The target is a DsbA family protein from Kosakonia radicincitans.

Target sequence: MDLYTEITCPWCFVGLHRLDKVLQERFPGVGADIHHHPVLLLPDAPAAGLFIPDLLRARYGVTDAKSAFARPDAEARASGFDLDLNRQRYAYPTPAAHAIILAARERGTQHQLAVAITDAYFLAARNIADAEILADVATACGFSRDEARTLALDPACHKQIEQEASSST

Starting nanobody, numbered sequentially rather than by an antibody scheme: QVQLQESGGGLVEAGGSLRLSCLGSGLFSAFLSLGWFRQAPGKEREFVASIPSMFDVTNYADSVKGRFTISRDNAKNTVYLQMSSLKPEDTAVYYCAGEFGNGRRVWGQGTQVTVSS

This is the structural model for those sequences.
């Protein structure tokens, strides 16, 4: 199974959790091979992130950010999550997160890590462009903090992610 | 790599309805925004409607607001344009478009909509 996901996409959050619920409830004990491929929705996002209320106003003419998240919030709640998309104020760049997810493939924790990073972003409003935040999340998924930090900060890894995401488009 | 294919165009009487579909191949989820544009004979291509990937926000040109609805089905890699209360001035070739975060756009080949009076 090949998943093409972006960490900062609310529908990817909903989709990942729905997939996991289906796998757990209807196919327990099935070792699905889930391969994660990077998608970059905001490849030019600055390191500090884009302030979502400004992005909504400037790009989409929206002044009520809460209404912009109503449908994904409702679908997440139907799946048992207390999602409030207004909790996260920034859309951060994601190449660092994708780099660690890519490395997690050979450790057998790629799907677990992808879900954990997406949860950290949406549920805990964490800055998933920050190498220390990524290191915190990755230690539960077969990485030491030093390994995760190195991958998150390595320019060659960022370039690889940008190339892989671009070649898919 | 990513390709867009429109369908559902045709001839319809004024006041009627029509639903356009746009099927994407490849990475439909990679688009920052999906939308519809149209081009009437002798006019420039104009914006009709859009739906972003990151937000539950739809945008419409004033000329179609209240009559057209854009929606998407990510499981089917499809975006729709439900058109109602059609007018002769809605006659155009309708194009599906996807926009990436770097501003690059991918266009479908277009589908003709003709509204007779």

All structures and binding effects described here are computed, not measured.

## Variant 1: A30→F/D56→F/F100→N

The binder's A30 in CDR1 grazes target V39, L41 and T169, while its F100 in CDR3 rests on T169. In CDR2, D56 packs against and hydrogen-bonds to target A68 and R71.

The variant ranks lower than the start, which remains the working design. No reliable pose emerges. Losing the aspartate's grip on R71 may matter, but the three replacements cannot be judged separately.

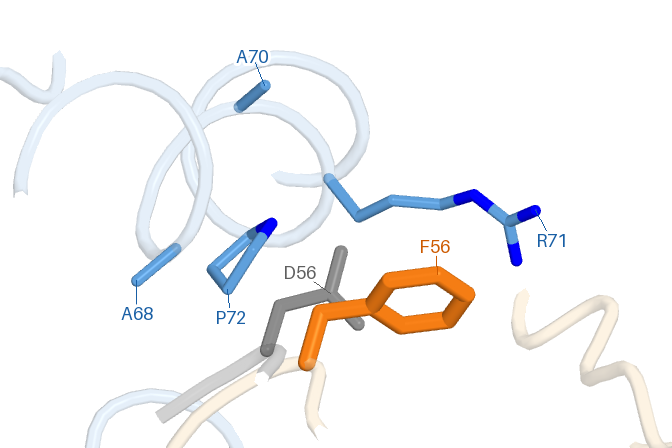
D56→F beside target A68, R71 and P72, with the old side chain gray, the new one orange and target residues blue. Throughout, dashed lines are the polar contacts of just the one model drawn; the text goes by what most predictions agree on, which may be fewer bonds.

## Variant 2: G101→S

G101 in CDR3 only brushes target L41 and P43. With serine, computed binding goes down and the binder's placement becomes uncertain. In its present surroundings, the loop may need glycine's flexibility or small size.

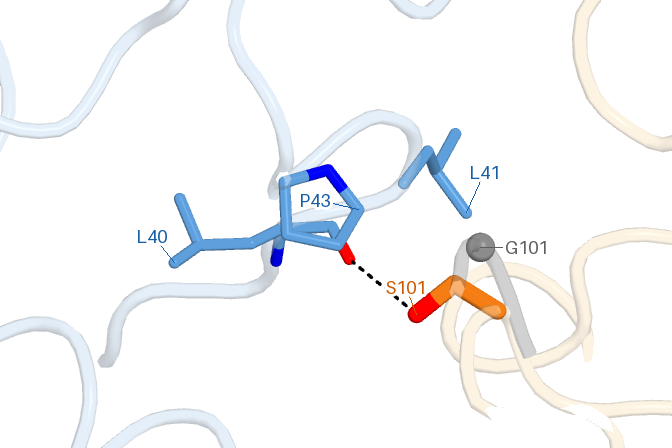
G101→S near target L40, L41 and P43.

## Variant 3: N59→L/G101→R

The binder's N59 in CDR2 makes faint contact with target Y60, as its G101 does with target L41 and P43. This pair scores below the working design and yields no dependable complex. Arginine could be too bulky here, though the leucine may also contribute.

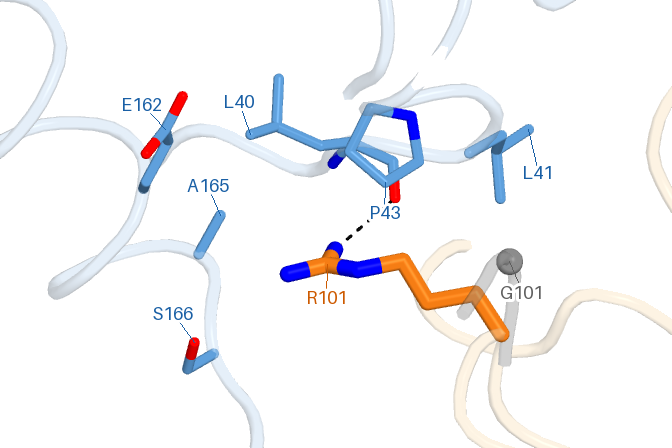
G101→R with target L41, P43, E162 and S166.

## Variant 4: F31→Y

This replacement adds a hydroxyl to a CDR1 ring that just reaches target L41. It is predicted to be deleterious. Burying a polar group beside leucine could be costly, but there is no trustworthy pose to check that against.

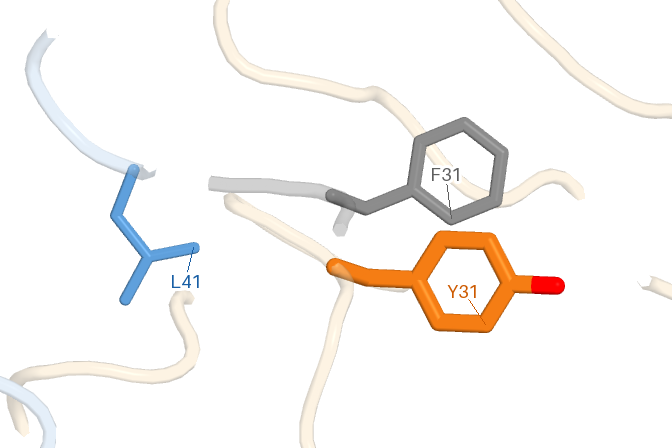
F31→Y next to target L41.

## Variant 5: F55→W

F55 in CDR2 sits in a hydrophobic pocket formed by the target's helical residues I52, L55, L56, Y60 and F69.

Computed binding goes up, and W55 enters the working design. Tryptophan touches the same residues, so the likely gain is that its larger ring fills the pocket more completely.

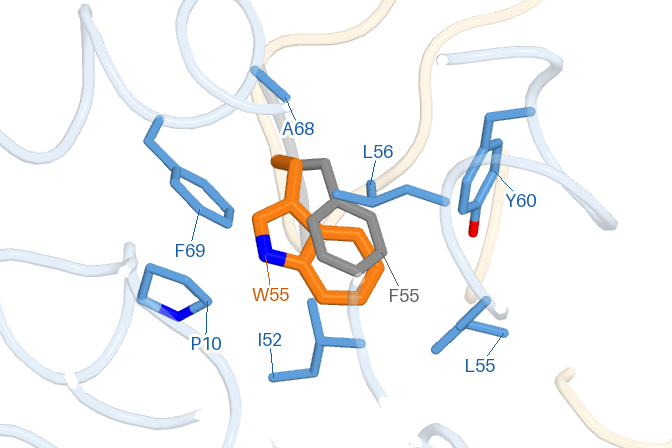
F55→W among target I52, L55, L56, Y60 and F69.

## Variant 6: L32→S/M54→Y/W55→D

L32 in CDR1 lies against target L41, L42 and R59, and M54 in CDR2 against target T8, L41 and L42. The binder's W55 occupies the hydrophobic pocket.

The variant ranks far lower than the working design, with no convincing pose. A charge in that pocket is an obvious suspect, but serine also removes nonpolar surface and tyrosine may crowd its neighbours.

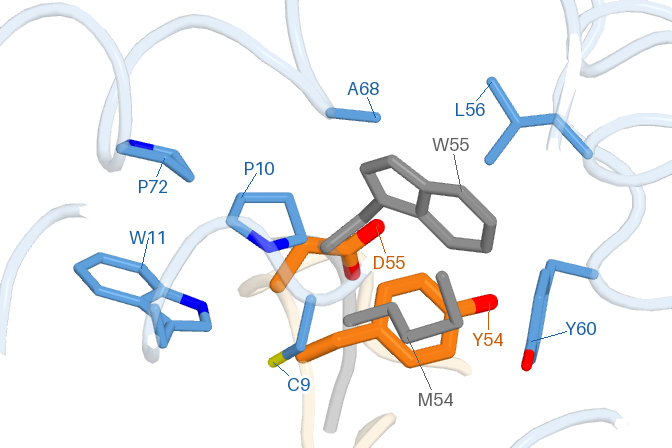
W55→D and M54→Y laid onto the earlier pose, near target P10, W11, L56 and Y60.

## Variant 7: L34→M/W55→F/G101→A

L34 in CDR1 has no persistent target contact, W55 fills the pocket, and G101 skims target L41 and P43. Together, the replacements are predicted to be deleterious.

M34 stays out of the interface and F55 keeps the pocket contacts. A101 now packs against target P43, and binder S29 hydrogen-bonds to the backbone of target Y4. However, binder L32 loses target L42 and R59, and binder E99 loses its salt bridge to R59. Giving up tryptophan probably explains part of the drop, given variant 5.

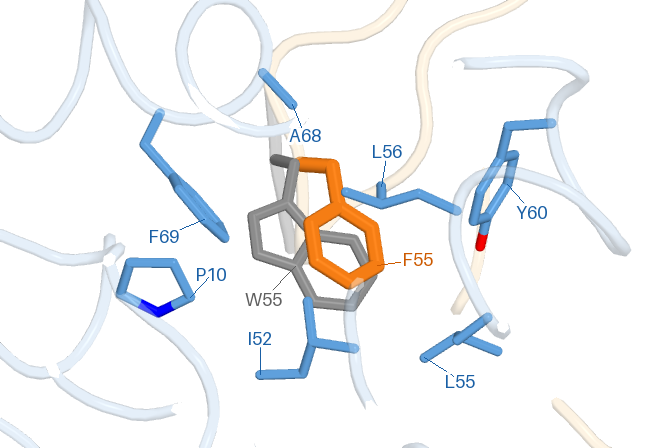
W55→F surrounded by target I52, L55, L56, Y60 and F69.

## Variant 8: D56→Q

In the working design, D56 shares a backbone hydrogen bond with target A68 and both packs against and forms a salt bridge with target R71.

Computed binding goes down sharply, and the binder cannot be placed with confidence. Glutamine is longer and uncharged, so the position may depend on aspartate's charge, its compact shape or both.

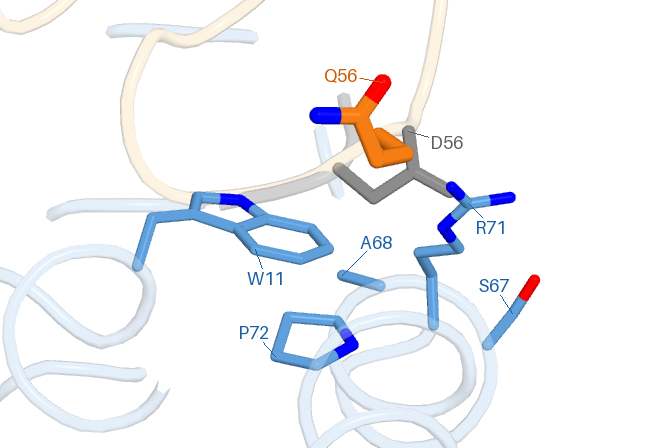
D56→Q near target W11, A68 and R71.

## Variant 9: L32→M

The binder's L32 contacts target L41, L42 and R59. Methionine here scores below the working design.

M32 keeps both leucines but loses R59, and the salt bridge from binder E99 to that arginine also disappears. Even a conservative replacement can apparently unsettle a neighbouring interaction.

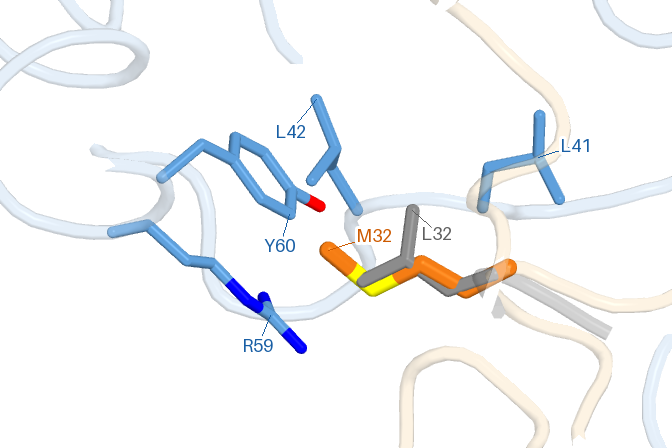
L32→M with target L41, L42, R59 and Y60.

## Variant 10: L27→Q/D56→K

L27 in CDR1 rests on target Y4 and S168, while binder D56 engages target A68 and R71. The pair is predicted to be strongly deleterious, and no reliable complex results. Lysine would be expected to repel R71, and glutamine may weaken the packing on Y4, but their shares are unknown.

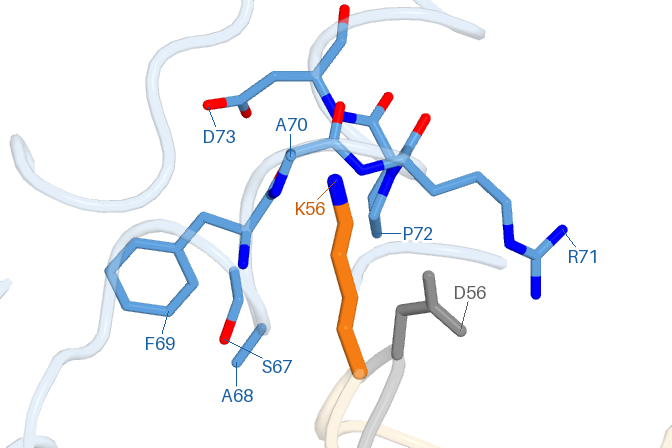
D56→K laid onto the earlier pose, beside target A68, R71 and D73.

## Variant 11: L32→Y/S53→T/E99→L

The binder's L32 touches target L41, L42 and R59, and E99 in CDR3 forms the salt bridge to R59. S53 in CDR2 lightly contacts target C9, W11 and L41.

This variant ranks lower, and the binder is modelled in a different pose. Y32 hydrogen-bonds to target D20 and packs against it, Q24, H111 and Q112. L99 meets target G31, and T53 has no steady partner. These new contacts probably reflect disruption of the original fit.

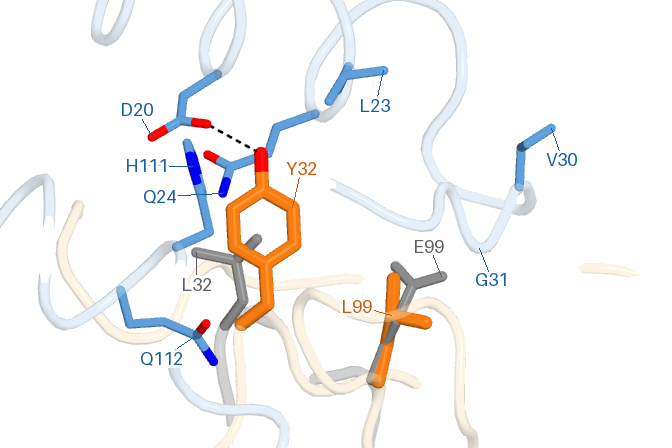
L32→Y and E99→L, with the old binder laid onto the new pose, near target D20, Q24, G31, H111 and Q112.

## Variant 12: P52→L

P52 in CDR2 leans on target Y60. Leucine scores above the working design and is carried forward alongside W55.

L52 still touches Y60, but its neighbours shift. Binder S53 and M54 gain backbone hydrogen bonds to target W11, and binder D56 packs against that ring. Some packing is lost: binder L27 with target S168, L32 with target R59, and W55 with target L55. Removing proline's constraint plausibly lets the loop settle against W11 while keeping a nonpolar partner for Y60.

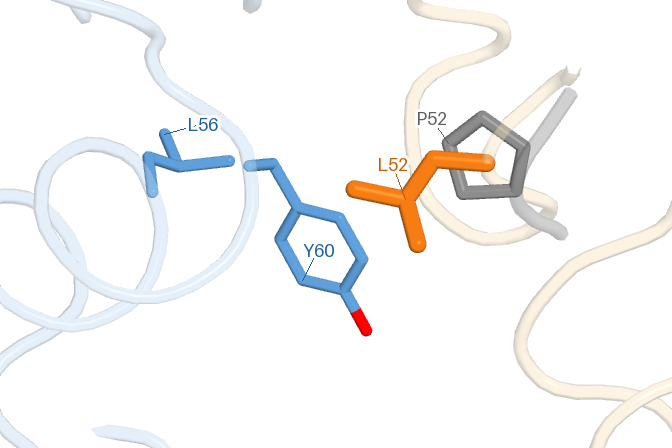
P52→L beside target L56 and Y60.

## Variant 13: L52→K

The binder's new L52 packs against target Y60. With lysine, computed binding goes down steeply and no credible pose remains. Lysine also frees the backbone from proline's constraint, so the position seems to need hydrophobic character as well.

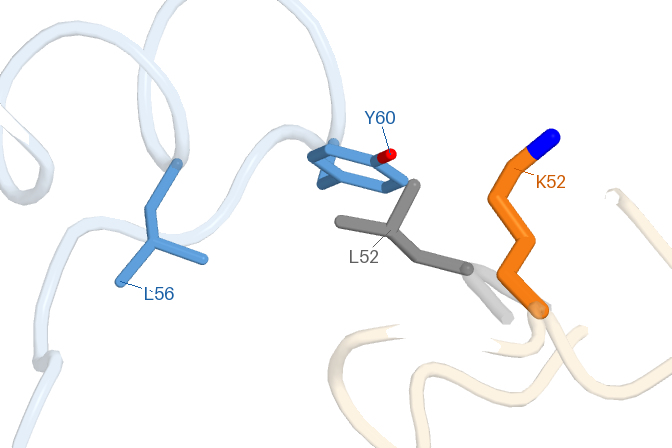
L52→K beside target L56 and Y60.

## Variant 14: L32→M/G101→S

The binder's L32 now lies against target L42 and Y60, and G101 grazes target L41, P43 and R59. The combination ranks higher, and both replacements join the working design.

M32 contacts target L41, L42 and Y60. S101 hydrogen-bonds to the backbone of target L41, packs against L42 and uses its own backbone to bond to R59. Elsewhere, binder L27 trades target Y4 for S166, and binder F100 leaves target T169.

Each replacement was predicted to be deleterious alone, but that was before P52→L. They may complement each other, or the adjusted interface may now accommodate them.

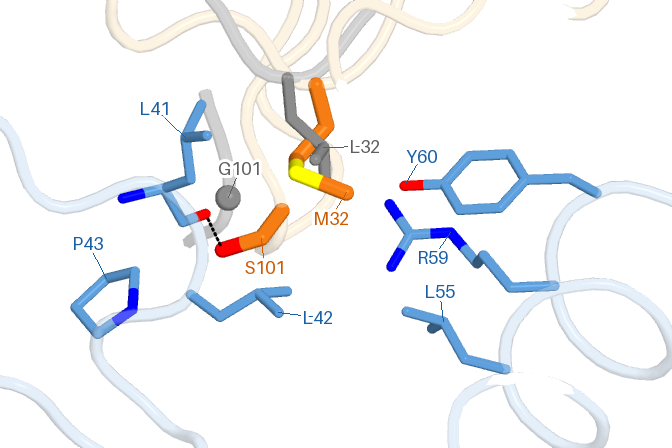
L32→M and G101→S with target L41, L42, R59 and Y60.

## Variant 15: G26→R/F28→L/S53→T

In CDR1, G26 just reaches target S168 and T169, and F28 has no lasting target contact. The backbone of binder S53 bonds to target W11. The set is predicted to be beneficial, and all three are kept.

R26 hydrogen-bonds to the backbone of target S167 and lies along S168 and T169. Binder V2 gains packing and a backbone hydrogen bond with T169, while binder L27 returns from target S166 to Y4. L28 remains out of contact, and T53 preserves the W11 bond. A better hold on the target's C-terminal end is the likeliest explanation, although arginine is not tested alone.

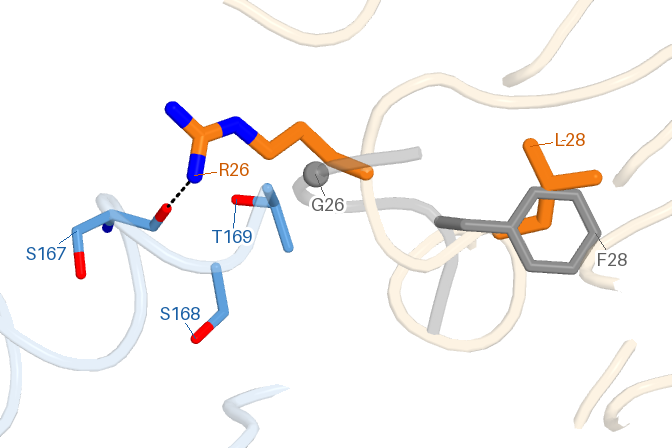
G26→R and F28→L with target S167, S168 and T169.

## Variant 16: D56→Y

The binder's D56 now packs against target W11. The tyrosine variant scores far below the working design.

Y56 hydrogen-bonds to target A68 and R71 and packs against the latter. Binder M54, W55 and V57 gain contacts with target T8, L55 and V62, respectively. Yet the W11 packing is gone, and M54 loses both target P10 and its backbone bond to W11. The large ring may pull CDR2 out of an arrangement worth more than the added contacts.

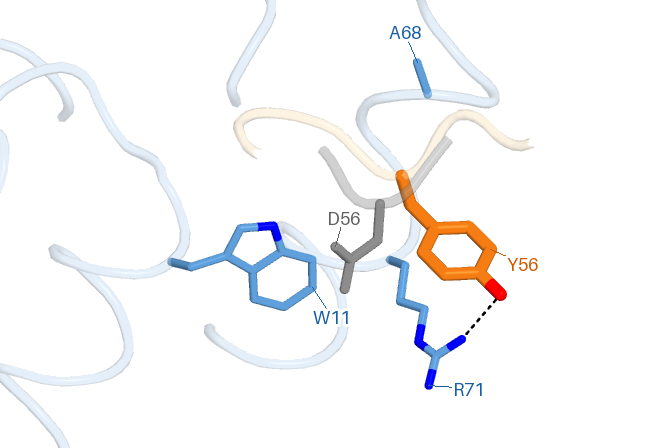
D56→Y near target W11, A68 and R71.

## The resulting design

The best design is variant 15, carrying G26→R/F28→L/L32→M/P52→L/S53→T/F55→W/G101→S. It ranks far higher than the start, and its interface is predicted with confidence.

Final sequence: QVQLQESGGGLVEAGGSLRLSCLGSRLLSAFMSLGWFRQAPGKEREFVASILTMWDVTNYADSVKGRFTISRDNAKNTVYLQMSSLKPEDTAVYYCAGEFSNGRRVWGQGTQVTVSS

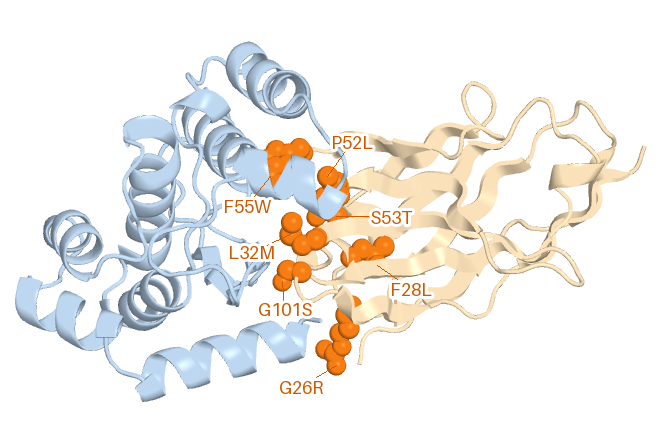
The final complex, with the target pale blue, the binder pale orange and side chains that differ from the start as orange spheres.

The predictions favor a hydrophobic CDR2 anchor: tryptophan at binder position 55 against target I52, L56 and F69, and leucine at binder position 52 against target Y60. These are the gains isolated by single replacements. Beside them, the binder backbone at 53 and 54 bonds to target W11, and aspartate is preferred at 56 over every alternative tried.

Around that anchor, the predictions favor binder M32 and S101 together against target L41 and L42. They also favor binder R26, L27 and V2 along the target's C-terminal end and Y4, though the support there comes from combined replacements.

They disfavor lysine at binder position 52, tyrosine at 31, replacing D56 and, less certainly, a charge at 55 or a bulky residue at 101. Extra contacts are not expected to help if they come at the cost of CDR2's fit against target W11.